The target is a SecC motif-containing protein from Thiomicrospira.

Target sequence: MNPNTATTPEELMRSRYAAFERKDFDYLVMTETNPEPMDADTKVWLASLTWCRLEIISAQGQQVEFNAYHLEQGVPYCLHERSDFVQNAQGQWLYDKGEVERIKLTIGRNDPCICQSGKKFKKCCGA

Starting nanobody, numbered sequentially rather than by an antibody scheme: QVQLQESGGGLVQAGGSLRLSCAASGRTSSIAHMGWFRQAPGKEREFVAAVSFISGSTYNADSVKGRFTISRDNAKNTVSLQMNSLKPEDTAVYYCAATNHMLRFSSSIDYWGQGTQVTVSS

Co-folded model of the target and the binder:
């Protein structure tokens, strides 16, 4: 199991994004303030996503605001969240809660890819 | 911040149907899931069904699968629970619930409604 070594809320958020990418759901549960098991249907849904890019908008105090770009069945979305983080008694940073919104994106096949690789969408995340 | 208002409860005979609705008001843009719990007299509150506003996926407790269907109307910030083939053991106060949590519903409730009584007579 990957340990939680984050020293800031932003480091924790970046490590959680990496866990989304590798589908390490146990890490996601372990790094929350209330580490209850994830619903099986939620795991299936998350496993069906392709994550393209994490964009940190701000990281101040105990908050991180970010965009997480992804595909669901080839359709591009932006997941926007303002997340709150807290430390437990051992000083470990944990995800507490967030204000989440998911927006379906309109992106053309020949537009620059949302992952910022410099490739066209159709030749990169949209392939 | 978010207020939840249930409607549609009442008395129904076993085998009958009932449709519950829950309207959310206030800061509804942050809601990630909405759904229903129920509490029968002398029992703990239990999860019934939920819908993700993020994925559109629905989730049902085993005891209601095939009988209850949850749906949403994002334009009205409303969820509905269609309850078919009702049994006396479905008698309970039904609570609308909502959470801002992206990944979980049943263990991370941020907002509760006041409850609406459903009574199924034999």
């Amino acid at each position: 199991m990957n340990p939680n070594t984050a020293t800031t809320p932003e480091e924790l958020m970046r490590s959680r994004y990496a866990a989304f990418e590798r589908k390490d759901f146990d890490y996601l549960v372990m790094t929350e303030t209330n580490p209850e098991p994830m619903d099986a249907d939620t795991k299936v849904w998350l496993a069906s996503l392709t994550w393209c890019r994490l964009e940190i908008i701000s990281a101040q105090g105990q908050q991180v605001e970010f965009n997480a770009y992804h595909l669901e069945q080839g359709v591009p979305y932006c997941l926007h969240e303002r997340s709150d983080f807290v430390q437990n008694a051992q000083g470990q940073w944990l995800y507490d809660k967030g204000e989440v919104e998911r927006i379906k994106l309109t992106i053309g096949r020949n537009d620059p890819c949302i992952c910022q690789s410099g490739k066209k969408f159709k030749k990169c995340c949209g392939a | 911040q978010v207020q939840l208002q249930e409607s549609g409860g009442g008395l129904v005979q076993a085998g009958g149907s009932l449709r519950l609705s829950c309207a959310a008001s206030g800061r509804t843009s942050s809601i990630a899931h909405m759904g229903w719990f129920r509490q029968a007299p002398g029992k703990e509150r239990e999860f019934v069904a939920a819908v993700s506003f993020i994925s559109g996926s629905t989730y049902n407790a085993d005891s209601v699968k095939g009988r209850f269907t949850i749906s949403r109307d994002n334009a009205k910030n409303t969820v509905s629970l269609q309850m078919n083939s009702l049994k006396p053991e479905d008698t309970a106060v039904y609570y609308c619930a909502a959470t801002n949590h992206m990944l979980r519903f049943s263990s991370s409730i941020d907002y509760w409604g006041q409850g609406t009584q459903v009574t199924v007579s034999s």

Every structure and outcome here is a computed prediction, and none comes from measurement.

What happens in round 1, which mutates the binder's serine 55 to leucine and arginine 104 to asparagine? Ser55, in CDR2, rests against target Trp45. Arg104, in CDR3, forms a salt bridge with target Glu32, hydrogen-bonds to the Asn34 backbone and touches Glu36.

Prediction: The modelled interaction gets weaker, so the starting design remains the incumbent, the best so far. The variant has no reliable pose. Removing a positive charge beside two glutamates may hurt, but either mutation could be responsible.

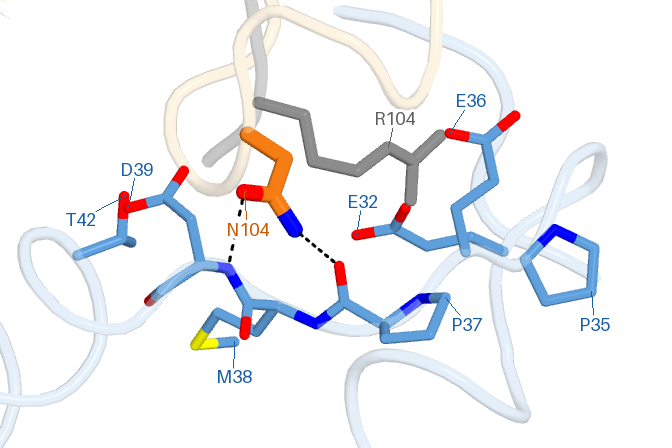
Arginine 104 to asparagine, with the old side chain in gray, the new one in orange and target residues, including Glu32 and Glu36, in blue. Each close-up shows one of several predicted models, with close polar atoms joined by dashes; the text goes by what most predictions agree on, which may be fewer bonds.

In round 2, can a lone mutation of arginine 104 to tyrosine preserve that position's hold on target Glu32, Asn34 and Glu36?

Prediction: The predicted effect is negative, and the binder's placement is uncertain. A rigid, neutral phenol may be unable to meet Glu32 as the flexible arginine does.

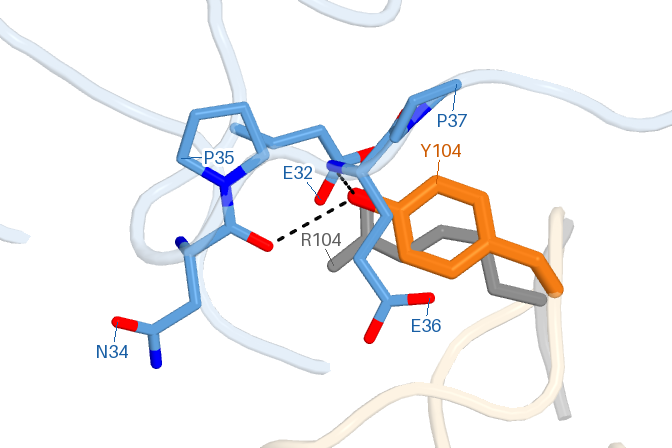
Arginine 104 to tyrosine, near target Glu32, Asn34 and Glu36.

How does round 3 fare with arginine 104 to histidine, again replacing the salt-bridge partner of target Glu32?

Prediction: Predicted binding is about unchanged, and the incumbent stays. His104 hydrogen-bonds to Glu32 but gives up the Asn34 and Glu36 contacts. This suggests that a suitably placed hydrogen-bond donor can stand in for the salt bridge.

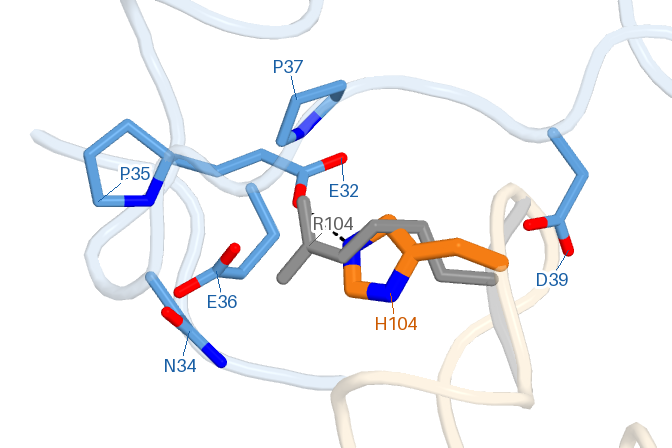
Arginine 104 to histidine, near target Glu32, Asn34 and Glu36.

Round 4 mutates serine 55 to tryptophan and phenylalanine 105 to tyrosine. Ser55 touches target Trp45, while Phe105, in CDR3, has no steady partner on the target. What do the larger side chains do?

Prediction: They weaken the modelled interaction. With no dependable structure for the variant, contacts cannot explain the loss or assign it to one mutation.

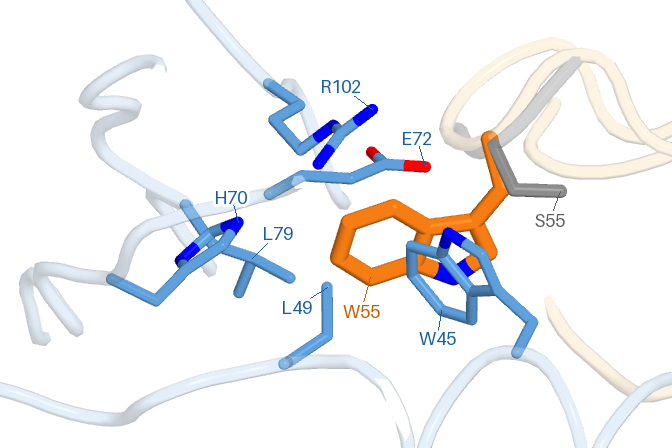
Serine 55 to tryptophan, laid onto the incumbent's pose near target Trp45, Leu49 and Leu79.

What follows in round 5 from leucine 103 to serine and serine 107 to leucine, both in CDR3? Leu103 lies against target Phe20 and Leu46. Ser107 touches target Glu36 and hydrogen-bonds through its backbone to Asn34.

Prediction: Predicted binding is reduced, and no clear pose emerges. A small polar serine would cover Phe20 and Leu46 poorly, although the mutation at 107 may also contribute.

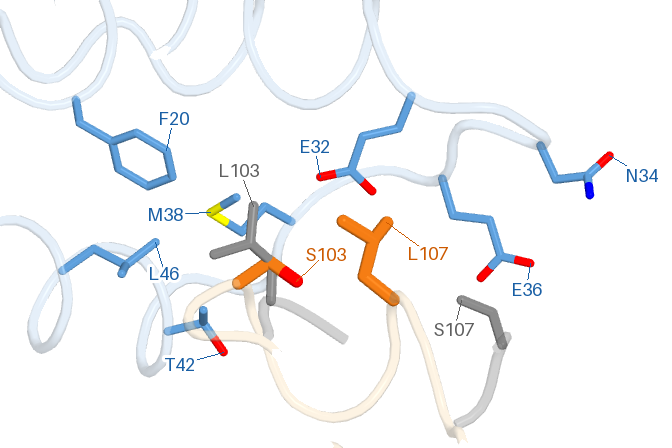
Leucine 103 to serine and serine 107 to leucine, with target Phe20, Asn34, Glu36 and Leu46.

Round 6 mutates only leucine 103 to glycine. How much does the side chain facing target Phe20 and Leu46 matter?

Prediction: Without it, the modelled interaction gets weaker and the binder cannot be placed reliably. Lost hydrophobic packing is a likely cause, and glycine may also loosen the loop.

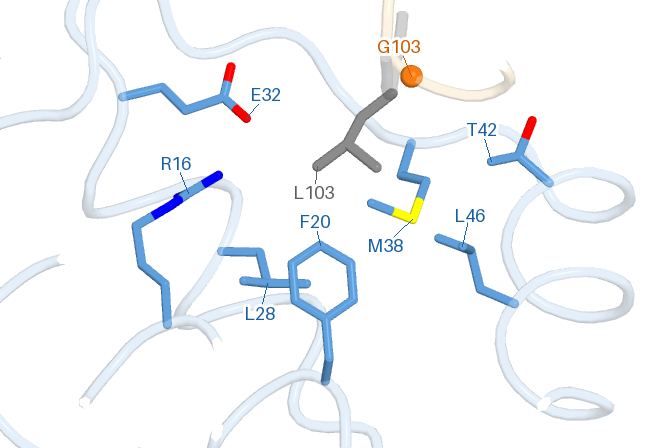
Leucine 103 to glycine, among target Phe20, Leu28, Met38 and Leu46.

How does the binder respond in round 7 to serine 55 to leucine and serine 107 to alanine? The first serine contacts target Trp45, and the second Asn34 and Glu36.

Prediction: The pair has a negative predicted effect and leaves the pose unresolved. Both mutations trade a hydroxyl-bearing side chain for a nonpolar one, but which matters is unclear.

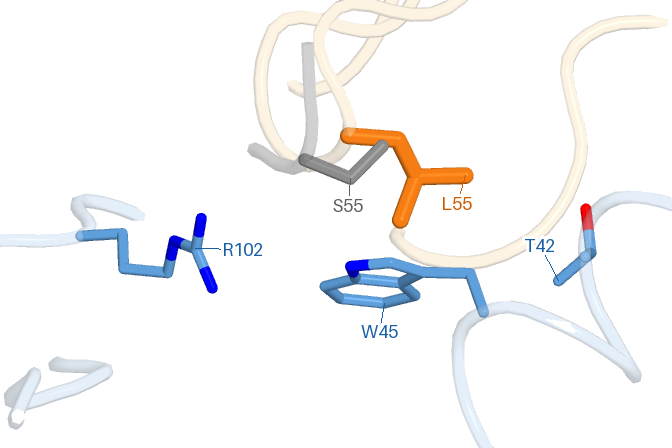
Serine 55 to leucine, near target Thr42, Trp45 and Arg102.

Round 8 combines leucine 103 to arginine with serine 107 to proline. What comes of replacing the leucine on target Phe20 and Leu46 along with the serine on Asn34 and Glu36?

Prediction: Predicted binding falls, with no trustworthy contacts to inspect. Burying a charge among hydrophobic residues could be costly, as could proline's rigid backbone, which cannot donate a hydrogen bond.

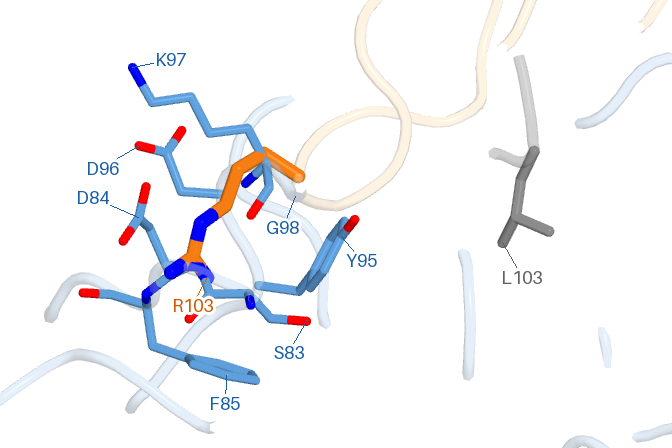
Leucine 103 to arginine, laid onto the incumbent's pose, with target Phe85, Tyr95 and Asp96.

In round 9, does phenylalanine 105 to glycine make a difference, given that Phe105 has no steady contact with the target?

Prediction: The modelled interaction weakens, and the pose becomes uncertain. Target contacts do not explain this, though the phenylalanine may help CDR3 hold its shape.

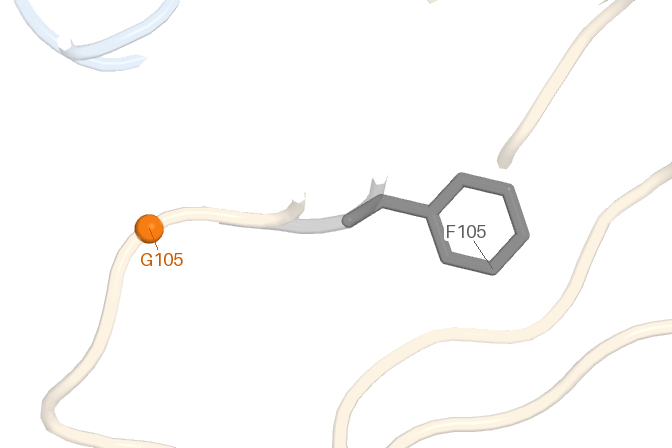
Phenylalanine 105 to glycine, laid onto the incumbent's pose, with no target residue close enough to draw.

What does isoleucine 54 to glutamate do in round 10? Ile54, in CDR2, leans on target Trp45, and its backbone hydrogen-bonds to target Arg102.

Prediction: The predicted effect is negative, and no convincing complex forms. Glutamate might in principle pair with Arg102, but it is probably a poor substitute for a nonpolar surface against Trp45.

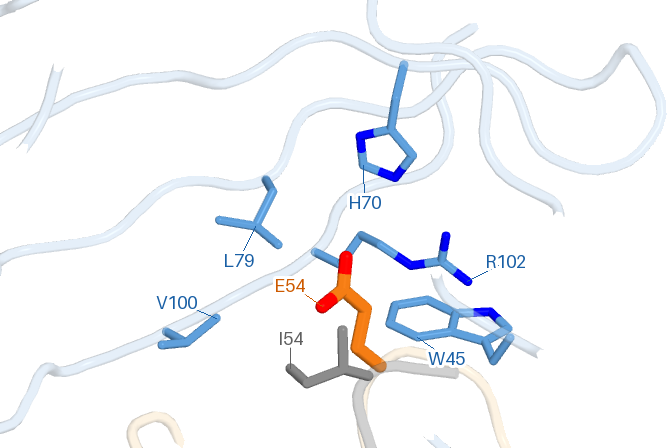
Isoleucine 54 to glutamate, laid onto the incumbent's pose near target Trp45, Val100 and Arg102.

Round 11, still working from the starting design, mutates leucine 103 to valine and serine 107 to arginine. How do these compare with leucine on target Phe20 and Leu46, and serine on Asn34 and Glu36?

Prediction: Predicted binding is reduced, and the binding geometry is in doubt. Valine may be too short to fill leucine's place, or arginine too bulky for position 107.

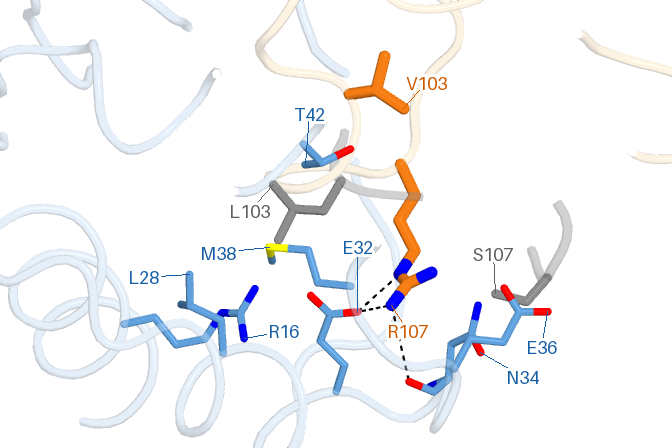
Leucine 103 to valine and serine 107 to arginine, with target Leu28, Glu32, Asn34 and Glu36.

What about serine 30 to tyrosine with serine 106 to arginine in round 12? Ser30, in CDR1, touches target Glu99, while Ser106, in CDR3, makes no consistent contact.

Prediction: The modelled interaction gets much stronger, and this variant becomes the incumbent. Tyr30 lies along the target strand at Glu99, Val100 and Glu101, and Arg106 forms a salt bridge with target Asp39. Binder Ile54 also gains contact with Glu101, while Ser107 stops packing against Glu36. A broad ring on the strand and a complementary charge at the acidic loop both plausibly help, but their shares cannot be separated.

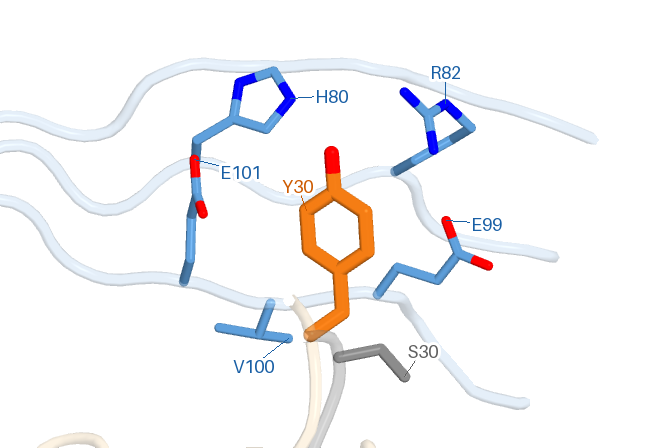
Serine 30 to tyrosine, beside target Glu99, Val100 and Glu101.

Round 13 mutates tyrosine 30 to tryptophan and isoleucine 54 to proline. In the new incumbent, Tyr30 covers target Glu99 through Glu101, and Ile54 touches target Trp45 and Val100 through Arg102, with a backbone hydrogen bond to Arg102. How does the interface respond?

Prediction: Predicted binding is reduced, so neither mutation is kept. The pose shifts, with Trp30 covering target Val100 through Arg102 and Pro54 touching only Trp45. The binder gains a salt bridge from Arg27 to target Glu101 and contacts with Asp41, but its Ser55, Met102 and Leu103 lose target Trp45, Leu79 and Phe20, respectively. The lost packing seems to outweigh the gains.

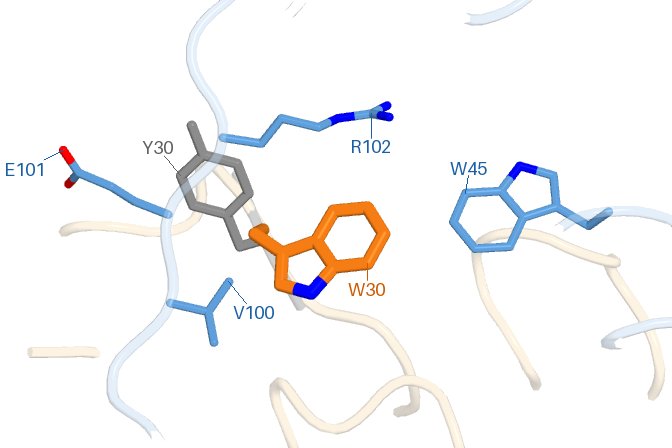
Tyrosine 30 to tryptophan, with the old binder laid onto the new pose near target Val100, Glu101 and Arg102.

In round 14, how do tyrosine 30 to phenylalanine and isoleucine 54 to arginine suit those same sites on the target strand and Trp45?

Prediction: The predicted effect is strongly negative, with no credible pose. Arg54 would bring a positive charge close to target Arg102, a plausible penalty, although the missing tyrosine hydroxyl could matter too.

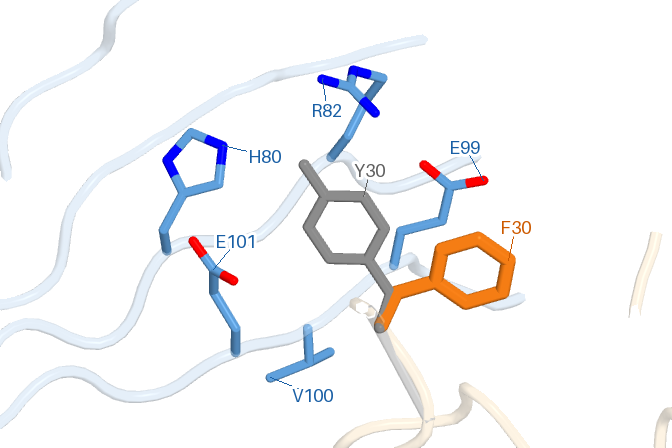
Tyrosine 30 to phenylalanine, laid onto the incumbent's pose near target Glu99, Val100 and Glu101.

Round 15 mutates tyrosine 30 to lysine and phenylalanine 105 to lysine. Tyr30 spans target Glu99 through Glu101, and Phe105 now rests on target Asp39. What do positive charges do beside these acidic residues?

Prediction: The modelled interaction gets much weaker, and the binder finds no well-defined position. Opposite charge apparently cannot make up for losing the ring at one or both sites.

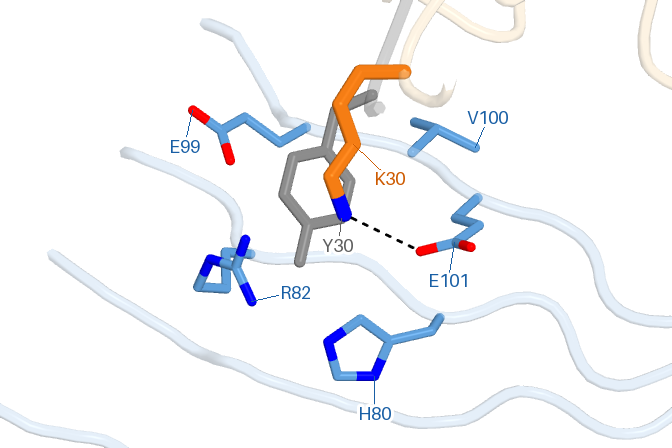
Tyrosine 30 to lysine, near target Arg82, Glu99 and Glu101.

What happens when round 16 mutates leucine 103 to tryptophan? In the incumbent, Leu103 contacts target Phe20, Thr42 and Leu46.

Prediction: Predicted binding is improved, and Trp103 joins Tyr30 and Arg106 in the incumbent. It nestles against target Leu28, Val29, Glu32, Met38 and Thr42 and hydrogen-bonds to the Glu36 backbone. Binder Ser57, Tyr59 and the Phe105 backbone gain hydrogen bonds to target Asp41, Asp39 and Glu36, respectively, while Ile54 loses Glu101 and Arg102. The indole appears to fill a roomy, largely hydrophobic pocket, which fits the poorer predictions with smaller or charged residues here.

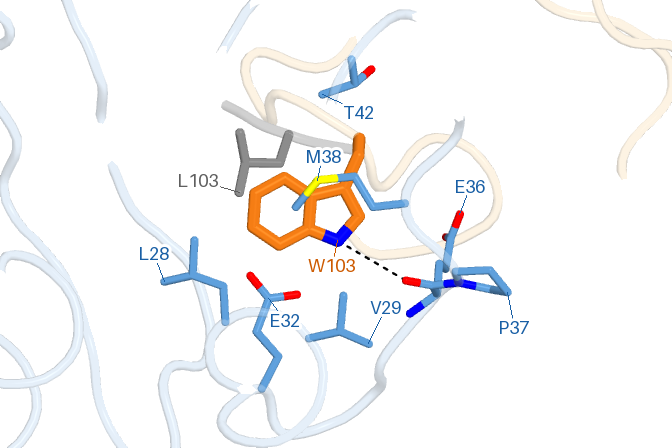
Leucine 103 to tryptophan, among target Leu28, Val29, Glu32, Glu36 and Met38.

Round 17 pairs isoleucine 54 to tryptophan with serine 108 to aspartate. Ile54 now touches only target Trp45, and Ser108, in CDR3, has no regular partner. Which way does this move the design?

Prediction: Predicted binding improves greatly, and both mutations are kept. Trp54 reaches target Trp45, Val100 and Arg102, while Asp108 touches and hydrogen-bonds to target Asn34. Binder Ser55 picks up Trp45, and Tyr59 and Asn100 gain hydrogen bonds to target Thr42 and the Val100 backbone. Hydrogen bonds from Ser57 to target Asp41, Tyr59 to Asp39 and Arg104 to the Asp96 backbone are lost. The large ring probably helps by bridging helix and strand, but the new polar contact at 108 may share the credit.

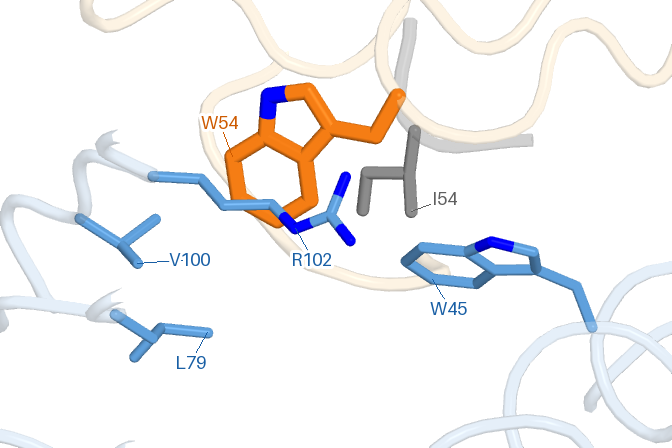
Isoleucine 54 to tryptophan, with the old binder laid onto the new pose near target Trp45, Val100 and Arg102.

The best design overall comes from round 17. It carries Tyr30, Trp54, Trp103, Arg106 and Asp108, its interface is modelled with confidence, and its predicted binding is far stronger than that of the starting nanobody.

Final sequence: QVQLQESGGGLVQAGGSLRLSCAASGRTSYIAHMGWFRQAPGKEREFVAAVSFWSGSTYNADSVKGRFTISRDNAKNTVSLQMNSLKPEDTAVYYCAATNHMWRFRSDIDYWGQGTQVTVSS

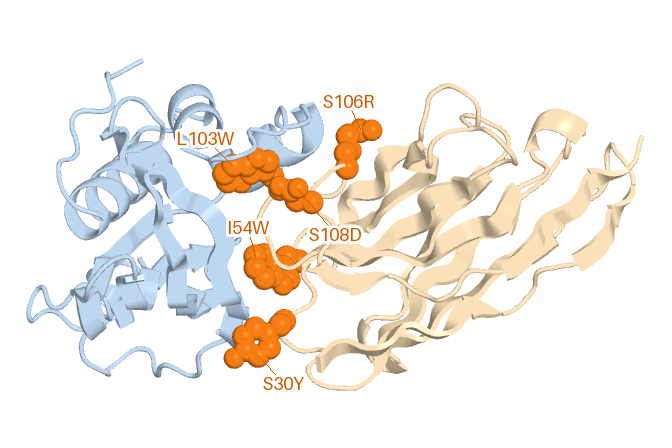
The whole final complex, with the target in pale blue, the binder in pale orange and the side chains that differ from the start as orange spheres.

Against this target, the predictions favor large aromatic side chains at three binder positions. Tryptophan at 103 fills the pocket lined by target Phe20, Leu28, Val29, Met38 and Thr42, and it is the only gain traced to a single mutation. Tryptophan at 54 spans target Trp45, Val100 and Arg102, and tyrosine at 30 covers the strand from Glu99 to Glu101. The binder's unchanged Met102 adds hydrophobic contact with target Phe20, Trp51 and Leu79.

Along the target's acidic loop, the predictions favor well-placed polar partners: arginine at 106 for Asp39, aspartate at 108 for Asn34, histidine at 101 for Glu32, and a CDR3 backbone that can hydrogen-bond to Glu36. Arginine is retained at 104, though histidine does about as well in the starting design.

The predictions disfavor glycine at 103 or 105, glutamate at 54 and tyrosine at 104. Less certainly, because the evidence comes from paired mutations, they also argue against other small or charged residues at 103, proline or arginine at 54, lysine in place of the rings at 30 and 105, and replacing the serines at 55 and 107.